Side-chain choices for a minibinder against an Arachis Bet v I/Major latex protein

The starting design is a 94-residue minibinder that lays its second strand along a strand of its target, a Bet v I/Major latex protein domain-containing protein from Arachis, and rests its third helix against a target helix.

Target sequence: MAISGKISVEVVIQVPASKFFHILAKEFHNIQNICERVHGANLHQGDDWHSTDSVKNWTCLVDGKVITCKEKIEAIDEEKKLIKYSLFDGDIGQNYKLFKCNVQVTETNNESASVKWTIEYEKITEDVKTPYGYLEFLEKGTVEVGDHLQKA

Starting design: GEEIRTLRIFFPPSPDGTRNAFVRTEIELPESAYRKFLRVWAAYNAGRFDEVARLLKDDEDLFGLLIFAMRRAPGDPALVERNIERVRREIEAL

Backbone model:
Amino acid sequence: MAISGKISVEVVIQVPASKFFHILAKEFHNIQNICERVHGANLHQGDDWHSTDSVKNWTCLVDGKVITCKEKIEAIDEEKKLIKYSLFDGDIGQNYKLFKCNVQVTETNNESASVKWTIEYEKITEDVKTPYGYLEFLEKGTVEVGDHLQKA
Amino acid sequence: GEEIRTLRIFFPPSPDGTRNAFVRTEIELPESAYRKFLRVWAAYNAGRFDEVARLLKDDEDLFGLLIFAMRRAPGDPALVERNIERVRREIEAL
């Protein structure tokens, strides 16, 4: 079995791309109030959730289990609506030598967007599961944010 | 080295009508795993759970992919969960 790999999920939502990206780029600290699978999120280091200097602590429900990890933004490209993250420590660090996540938000028309999450990973050992549960977490969270924005 | 294939799966909106979001998934697999998954998926849809179990014996990771796909495919969620458990039991019986 492959120790390293890449998996992605793309969700089409009925909200403008700029509206969805704004949540990720400027209101990500509020995601725990929107997504049922986010049990908690707080700053571990730094004072700006949306900068490359800050480290966040996450407590999330993944594959029916509450997991913890840290997350750091490695790059934000506001023009392309692309954010790159590194995930580490906690349950992530116990299973993966490398866990990178990126999100590409793309306008499909004035009222809808495509949100594509890609996980790139390297497992510590072959026995570690491919992170399908984390991909599911991102997919369901994306739907929830989209639904939230439609009601607003 | 094996060639990498991309398995692409398209999932329609929720059958219960609560969500109209379409979901598309891409999974990079070595060619052997890709071809094996196609056999697993065909056997599963044909109701050949004994064949699914034989194909997935000693391949827990590919079983994880099957579960992921089953839970997103159209159909009765309760039946899907029963089928997952049946496949698990058939693997254990081998």
């Amino acid at each position: 079995m492959a120790i390293s790999g890449k998996i992605s999920v793309e969700v089409v939502i009925q909200v403008p791309a700029s509206k969805f990206f704004h949540i990720l780029a400027k209101e990500f600290h509020n995601i725990q109030n929107i997504c049922e699978r986010v049990h908690g999120a707080n700053l571990h280091q730094g004072d700006d959730w949306h900068s490359t200097d800050s480290v966040k602590n996450w407590t999330c429900l993944v594959d029916g289990k509450v997991i913890t990890c840290k997350e750091k933004i490695e790059a934000i490209d506001e023009e392309k609506k692309l954010i790159k993250y590194s995930l580490f420590d906690g349950d992530i660090g116990q299973n993966y030598k490398l866990f990178k996540c990126n999100v590409q938000v793309t306008e499909t028309n004035n009222e809808s967007a495509s949100v594509k999450w890609t996980i790139e990973y390297e497992k510590i050992t072959e026995d570690v599961k491919t992170p399908y549960g984390y991909l599911e977490f991102l997919e369901k969270g994306t739907v929830e944010v989209g639904d939230h924005l439609q009601k607003a | 080295g094996e060639e990498i294939r991309t398995l692409r799966i398209f999932f329609p909106p929720s059958p219960d009508g609560t969500r109209n979001a379409f979901v598309r998934t891409e999974i990079e697999l070595p060619e052997s795993a890709y071809r094996k998954f196609l056999r697993v998926w065909a056997a599963y849809n044909a109701g050949r759970f004994d064949e699914v179990a034989r194909l997935l014996k000693d391949d827990e990771d590919l079983f994880g992919l099957l579960i992921f796909a089953m839970r997103r495919a159209p159909g009765d969620p309760a039946l899907v969960e029963r089928n997952i458990e049946r496949v698990r039991r058939e693997i254990e019986a081998l």

Binder residues F22, R24, E26 and E28 form backbone hydrogen bonds with target V12, E10, S8 and K6, respectively. Between them, binder V23 meets target E139, and binder I27 meets target I7 and Y132. On the binder's helix, D61 bonds to target K123 and T130, L65 and F68 lie against target Y132, and R72 pairs with target E136 and E139.

All structures and binding outcomes here are computed, not measured, and may be mistaken. Each variant is built from and compared with the reference, the best design up to that point.

How is binding expected to change with E to L at position 28 and L to A at position 65?

Result: It is likely impaired relative to the reference. Binder L28 keeps the backbone hydrogen bond and packing that glutamate has with target K6. Binder A65 still touches target Y132 but offers less nonpolar surface. That may explain the loss, although the two substitutions cannot be judged separately.

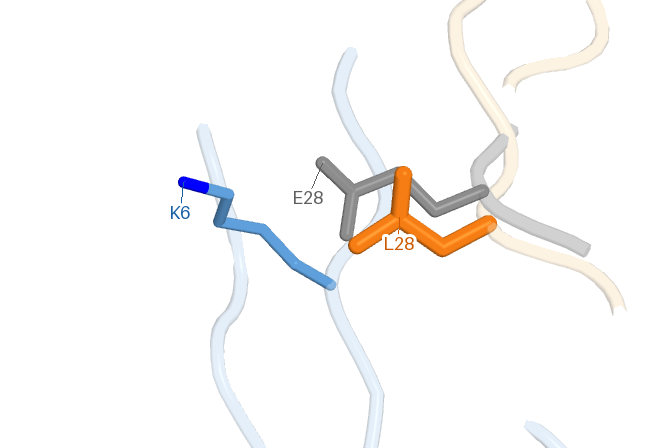
E to L at binder position 28 beside target K6, with the old side chain gray, the new one orange and the target residue blue. Only one of the repeated predictions is pictured each time, with dashes for its possible hydrogen bonds; the description keeps to bonds found in a majority of the models.

What does R to S at position 72 do to binding?

Result: It greatly strengthens predicted binding, and S72 enters the reference. Arginine forms salt bridges with target E136 and E139 but lies near the positive target K140; serine simply hydrogen-bonds to E139. Binder R19 now pairs with E139, itself approaching K140, and binder R71 settles against E136, while binder E28 loses its contacts with target K6. The short side chain may give neighboring arginines room to engage.

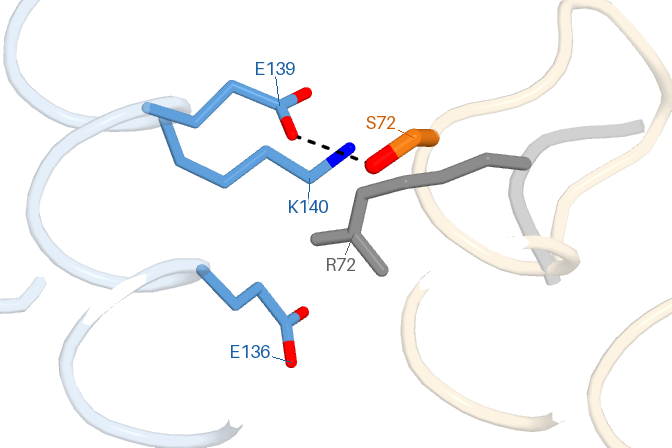
R to S at binder position 72, with target E136, E139 and K140.

Is the variant with L to V at position 65 at least as good as the reference?

Result: No, it is predicted to fall far short. Both side chains touch target Y132, though binder R19 loses its salt bridge to target E139. Valine branches close to the backbone and suits helices less well than leucine, so shape may matter here as well as hydrophobicity.

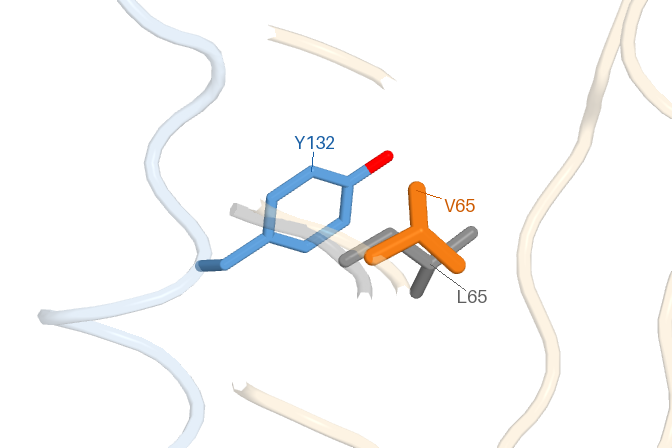
L to V at binder position 65, with target Y132.

Is the effect of F to H at position 22 on affinity positive, negative or null?

Result: Null, as modelled, so F22 stays. On the binder's strand, histidine keeps both the backbone hydrogen bond and the packing with target V12. The two rings appear interchangeable despite their different polarity.

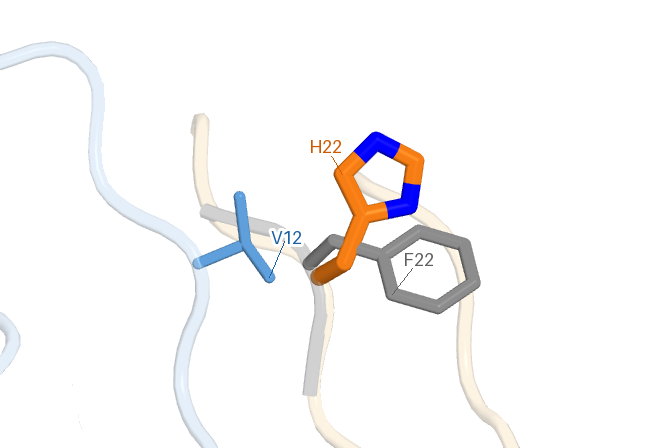
F to H at binder position 22, with target V12.

Does R to K at position 24 enhance binding?

Result: No, predicted binding is essentially unaltered, and R24 stays. Lysine retains the backbone hydrogen bond to target E10 but loses arginine's salt bridge and packing there, while binder N20 gains a hydrogen bond to target Q150. Either the bridge contributes little or the new bond offsets its loss.

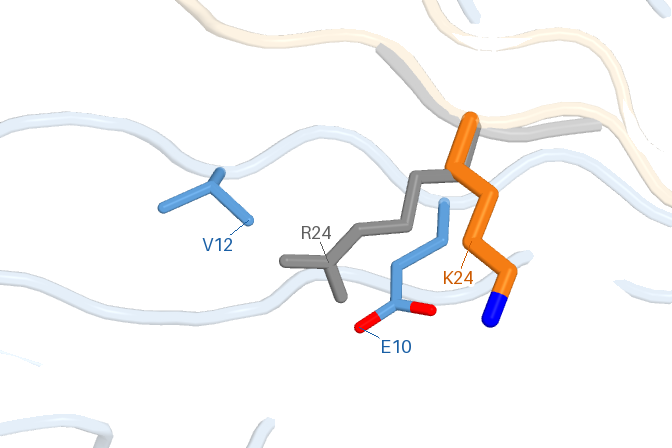
R to K at binder position 24, with target E10 and V12.

Is binding tighter or looser after F to T at position 22?

Result: Tighter, by prediction, and T22 is carried forward. Threonine makes the same kinds of contact with target V12 as phenylalanine, and binder R24 stops resting against target E10, so the contacts do not explain the gain. This strand position may prefer a side chain without a bulky ring.

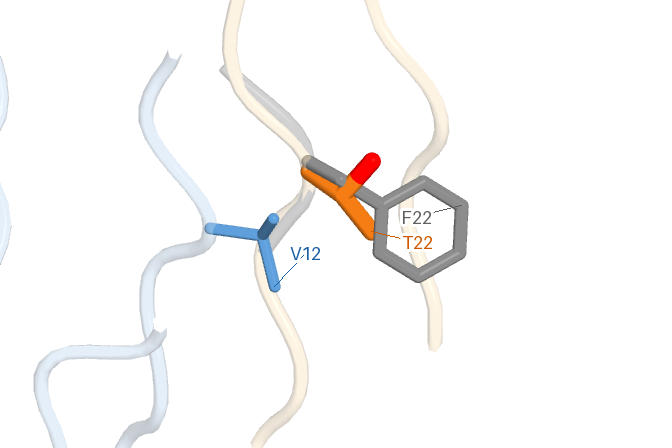
F to T at binder position 22, with target V12.

What is the expected outcome of D to Y at position 61?

Result: Binding is likely much impaired. On the binder's helix, aspartate hydrogen-bonds to both the backbone and side chain of target T130. Tyrosine trades those bonds for packing against target M1 and T130, and binder I27 loses contact with target Y132. A compact hydrogen-bond acceptor seems to fit this target loop better than a large ring.

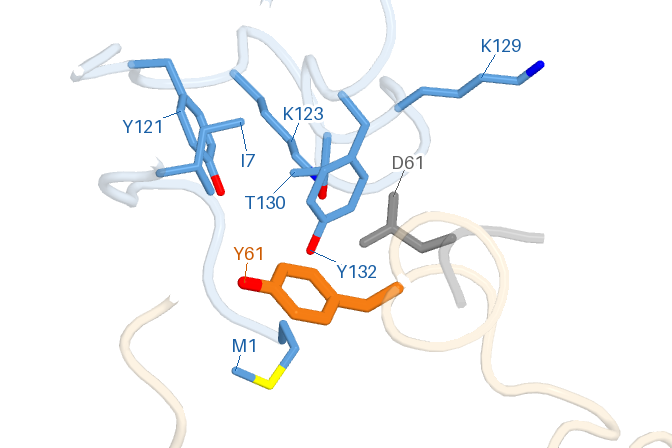
D to Y at binder position 61, with target residues including M1, K123, T130 and Y132.

What does T to Y at position 25 do to binding?

Result: It sharply weakens predicted binding. Threonine only grazes target S8, V9 and L135, whereas tyrosine presses against target V9, L135 and E139 and hydrogen-bonds to E139. However, binder F68 loses target L135, and binder R71 loses target D63 and E136. The large ring on the strand may gain its contacts by displacing those of the binder's helix.

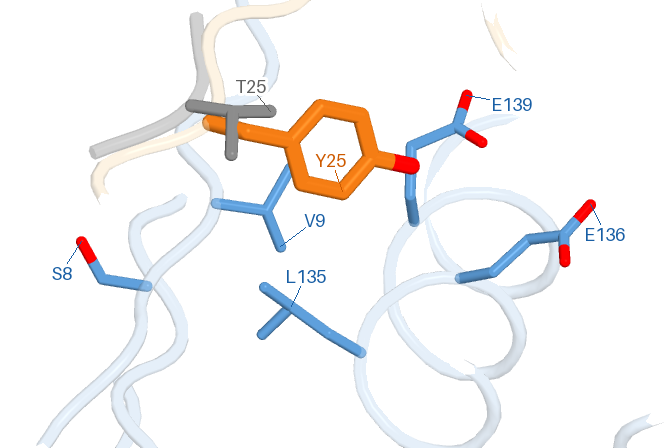
T to Y at binder position 25, with target S8, V9, L135, E136 and E139.

Does a variant with E to D at position 26 and I to N at position 27 at least match the reference?

Result: No, its computed binding falls far short. Binder D26 keeps the backbone bond to target S8 and the salt bridge to target K116, but sits near the like-charged target E10. Binder N27 merely brushes target I7 and Y132, where isoleucine fits closely. Lost hydrophobic packing and charge repulsion could both contribute.

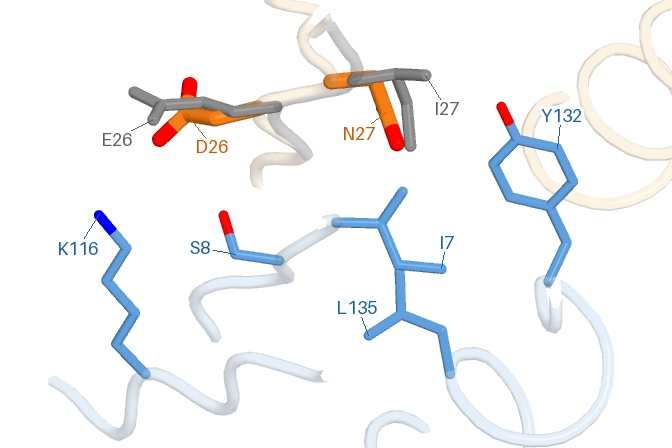
E to D at binder position 26 and I to N at position 27, with target I7, S8, K116, Y132 and L135.

Is the effect of S to R at position 72 on affinity positive, negative or null?

Result: Strongly negative in the prediction. Restoring arginine replaces serine's hydrogen bond to target E139 with salt bridges to target E136 and E139, while binder R19 loses its hold on target E139 and V143. This mirrors the earlier exchange and suggests that the two arginines compete for one acidic patch.

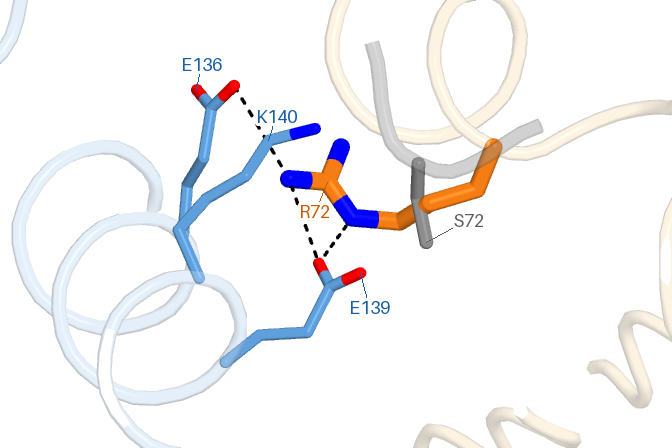
S to R at binder position 72, with target E136, E139 and K140.

Do A to Y at position 21 and T to I at position 25 together enhance binding?

Result: Yes, modelled binding improves, and both join the reference. In the binder's loop, alanine hardly reaches the target, but tyrosine covers target V11, I13 and V143, while binder R19 gives up its contacts nearby. Binder I25, like threonine, makes only glancing contact with target S8 and V9. Covering the hydrophobic patch plausibly helps, but neither substitution is tested alone.

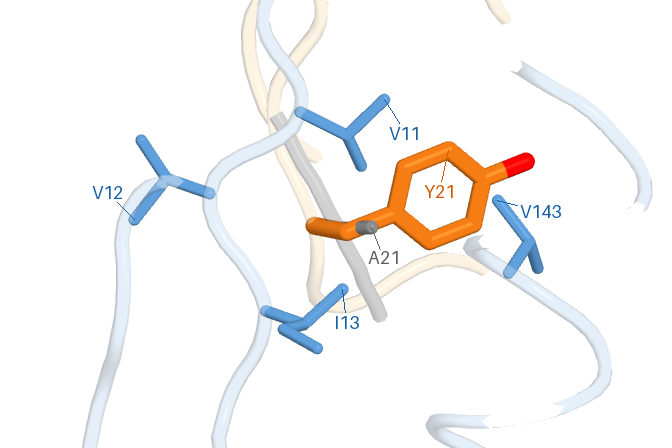
A to Y at binder position 21, with target V11, V12, I13 and V143.

How is binding expected to respond to E to P at position 26 and F to Q at position 68?

Result: It is likely severely impaired. Proline, which has no backbone amide hydrogen, loses the strand bond to target S8 and the salt bridge to target K116. Glutamine hydrogen-bonds to target E136 and E139 but gives up phenylalanine's packing against target V9, Y132 and L135. Binder I27 also loses its packing. Either substitution could account for the drop.

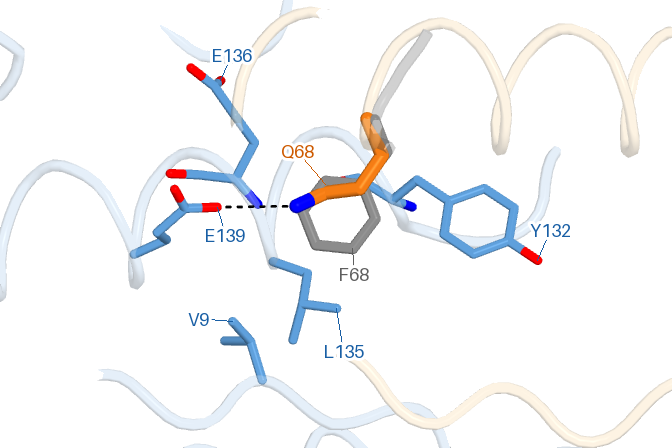
F to Q at binder position 68, with target V9, Y132, L135, E136 and E139.

What does Y to K at position 21 do to binding?

Result: It weakens predicted binding. Lysine lies along target V11 and V12 and forms a salt bridge with target D147, but lacks tyrosine's contacts with target I13 and V143. Broad coverage of this nonpolar patch appears more valuable than an added charge pair.

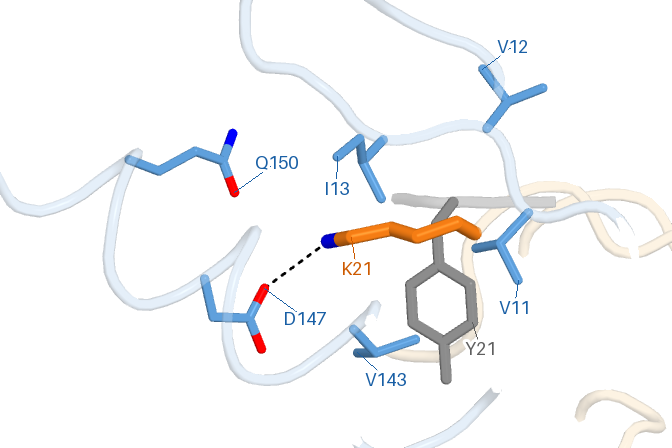
Y to K at binder position 21, with target V11, V12, I13, V143, D147 and Q150.

Is the variant with E to R at position 28 at least as good as the reference?

Result: Yes, it is predicted to match the reference, which keeps E28. Glutamate rests against target K6, while arginine only skims it. Tolerance of a charge reversal suggests that this side chain contributes little.

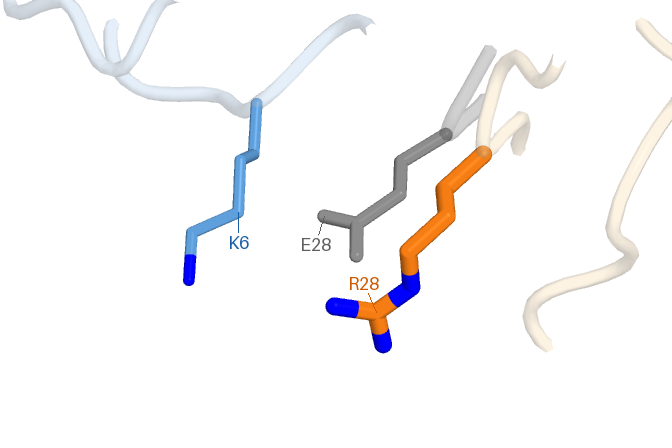
E to R at binder position 28, with target K6.

Is the combined effect of R to D at position 24 and G to Q at position 64 positive, negative or null?

Result: Null for computed affinity, and neither is kept. Binder D24 preserves the backbone bond to target E10, though a like-charge pairing replaces the salt bridge. Binder Q64, like glycine, stays at the fringe of target Y132, and also brushes target D63 and K129. Unless the effects cancel, backbone pairing seems to matter more than charge at position 24.

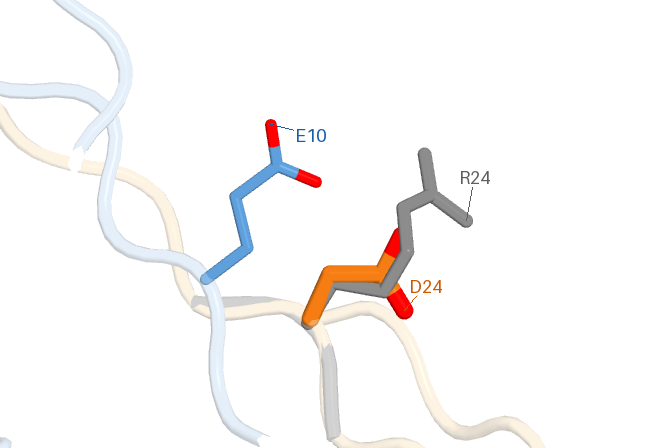
R to D at binder position 24, with target E10.

Is binding tighter or looser after L to N at position 65?

Result: Much looser, as modelled. Asparagine hydrogen-bonds to target Y132 in place of leucine's packing. Binder I27 also loses Y132, and binder Y21 shifts from target I13 toward target E139 and K140. A polar group probably disrupts the hydrophobic cluster around Y132.

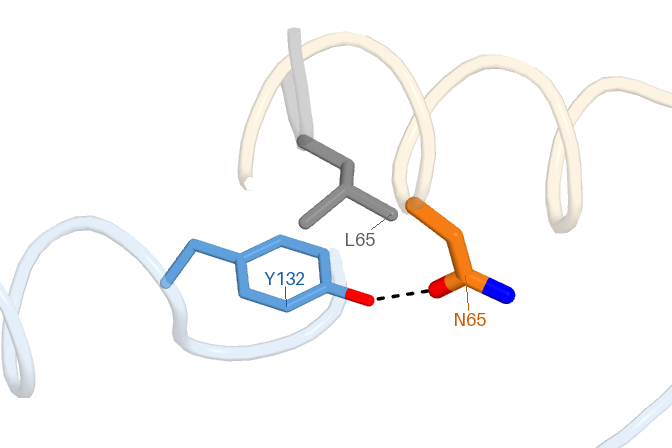
L to N at binder position 65, with target Y132.

Do T to E at position 22 and E to D at position 26 enhance binding?

Result: No, predicted binding holds steady, and the reference stands. Backbone bonds to target V12 and S8 persist, and binder E22 adds packing against V12, while the salt bridges to target K116 and E10 disappear. Tolerance of binder D26 here hints that N27 is the costlier half of the earlier pair, though the surrounding sequences differ.

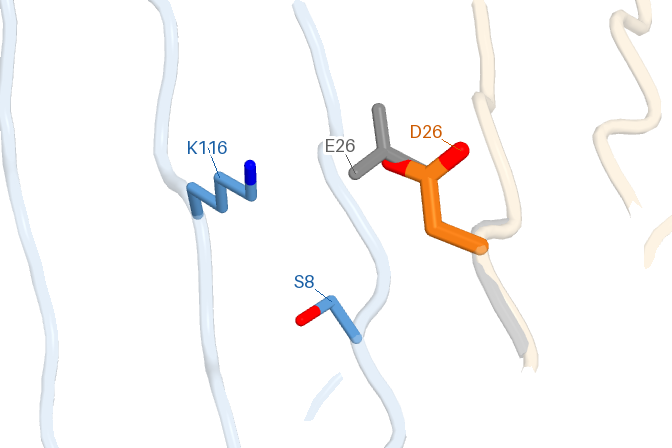
E to D at binder position 26, with target S8 and K116.

Is binding tighter or looser after L to D at position 29?

Result: Far looser, by prediction. Leucine makes only faint contact with target M1 and Y132, and aspartate makes no lasting contact, so the interface alone does not explain so large a loss. Leucine may support the binder's own fold, which a charge could disturb.

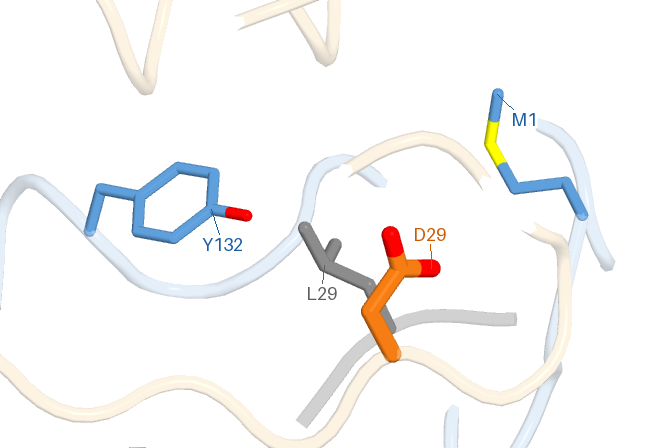
L to D at binder position 29, with target M1 and Y132.

The best design overall carries A to Y at position 21, F to T at position 22, T to I at position 25 and R to S at position 72. It is predicted to bind far better than the start, and its interface is modelled with confidence.

Final design: GEEIRTLRIFFPPSPDGTRNYTVRIEIELPESAYRKFLRVWAAYNAGRFDEVARLLKDDEDLFGLLIFAMRSAPGDPALVERNIERVRREIEAL

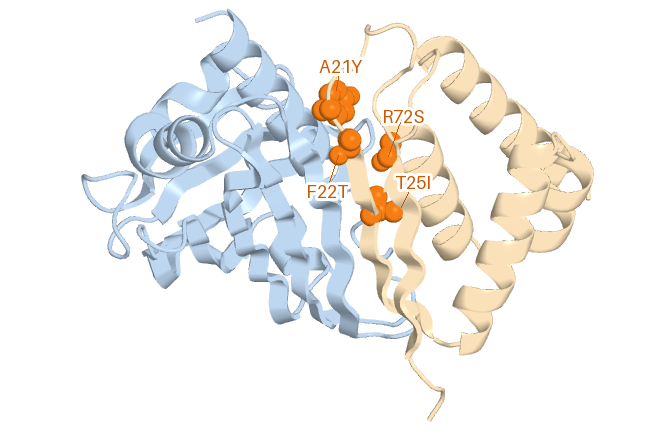
The whole final complex, with the target pale blue, the binder pale orange and side chains that differ from the start as orange spheres.

The predictions favor a binder strand whose backbone pairs with target V12, E10 and S8 through positions 22, 24 and 26. Threonine does better than phenylalanine at 22, while individual salt bridges along this strand seem dispensable. They also favor nonpolar coverage: binder Y21 over target V11, I13 and V143, and binder I27, L65 and F68 around target Y132, with leucine kept at binder position 29. Short polar side chains suit two other sites, binder D61 at target T130 and binder S72 at target E139.

The modelled outcomes argue against tyrosine at binder position 25 or 61, lysine at 21, aspartate at 29, valine or asparagine at 65, and arginine at 72. Proline at 26, asparagine at 27, alanine at 65 and glutamine at 68 are suspect too, though each appears only alongside another substitution. On this target, a new hydrogen bond or salt bridge is not expected to repay the loss of well-fitted hydrophobic packing.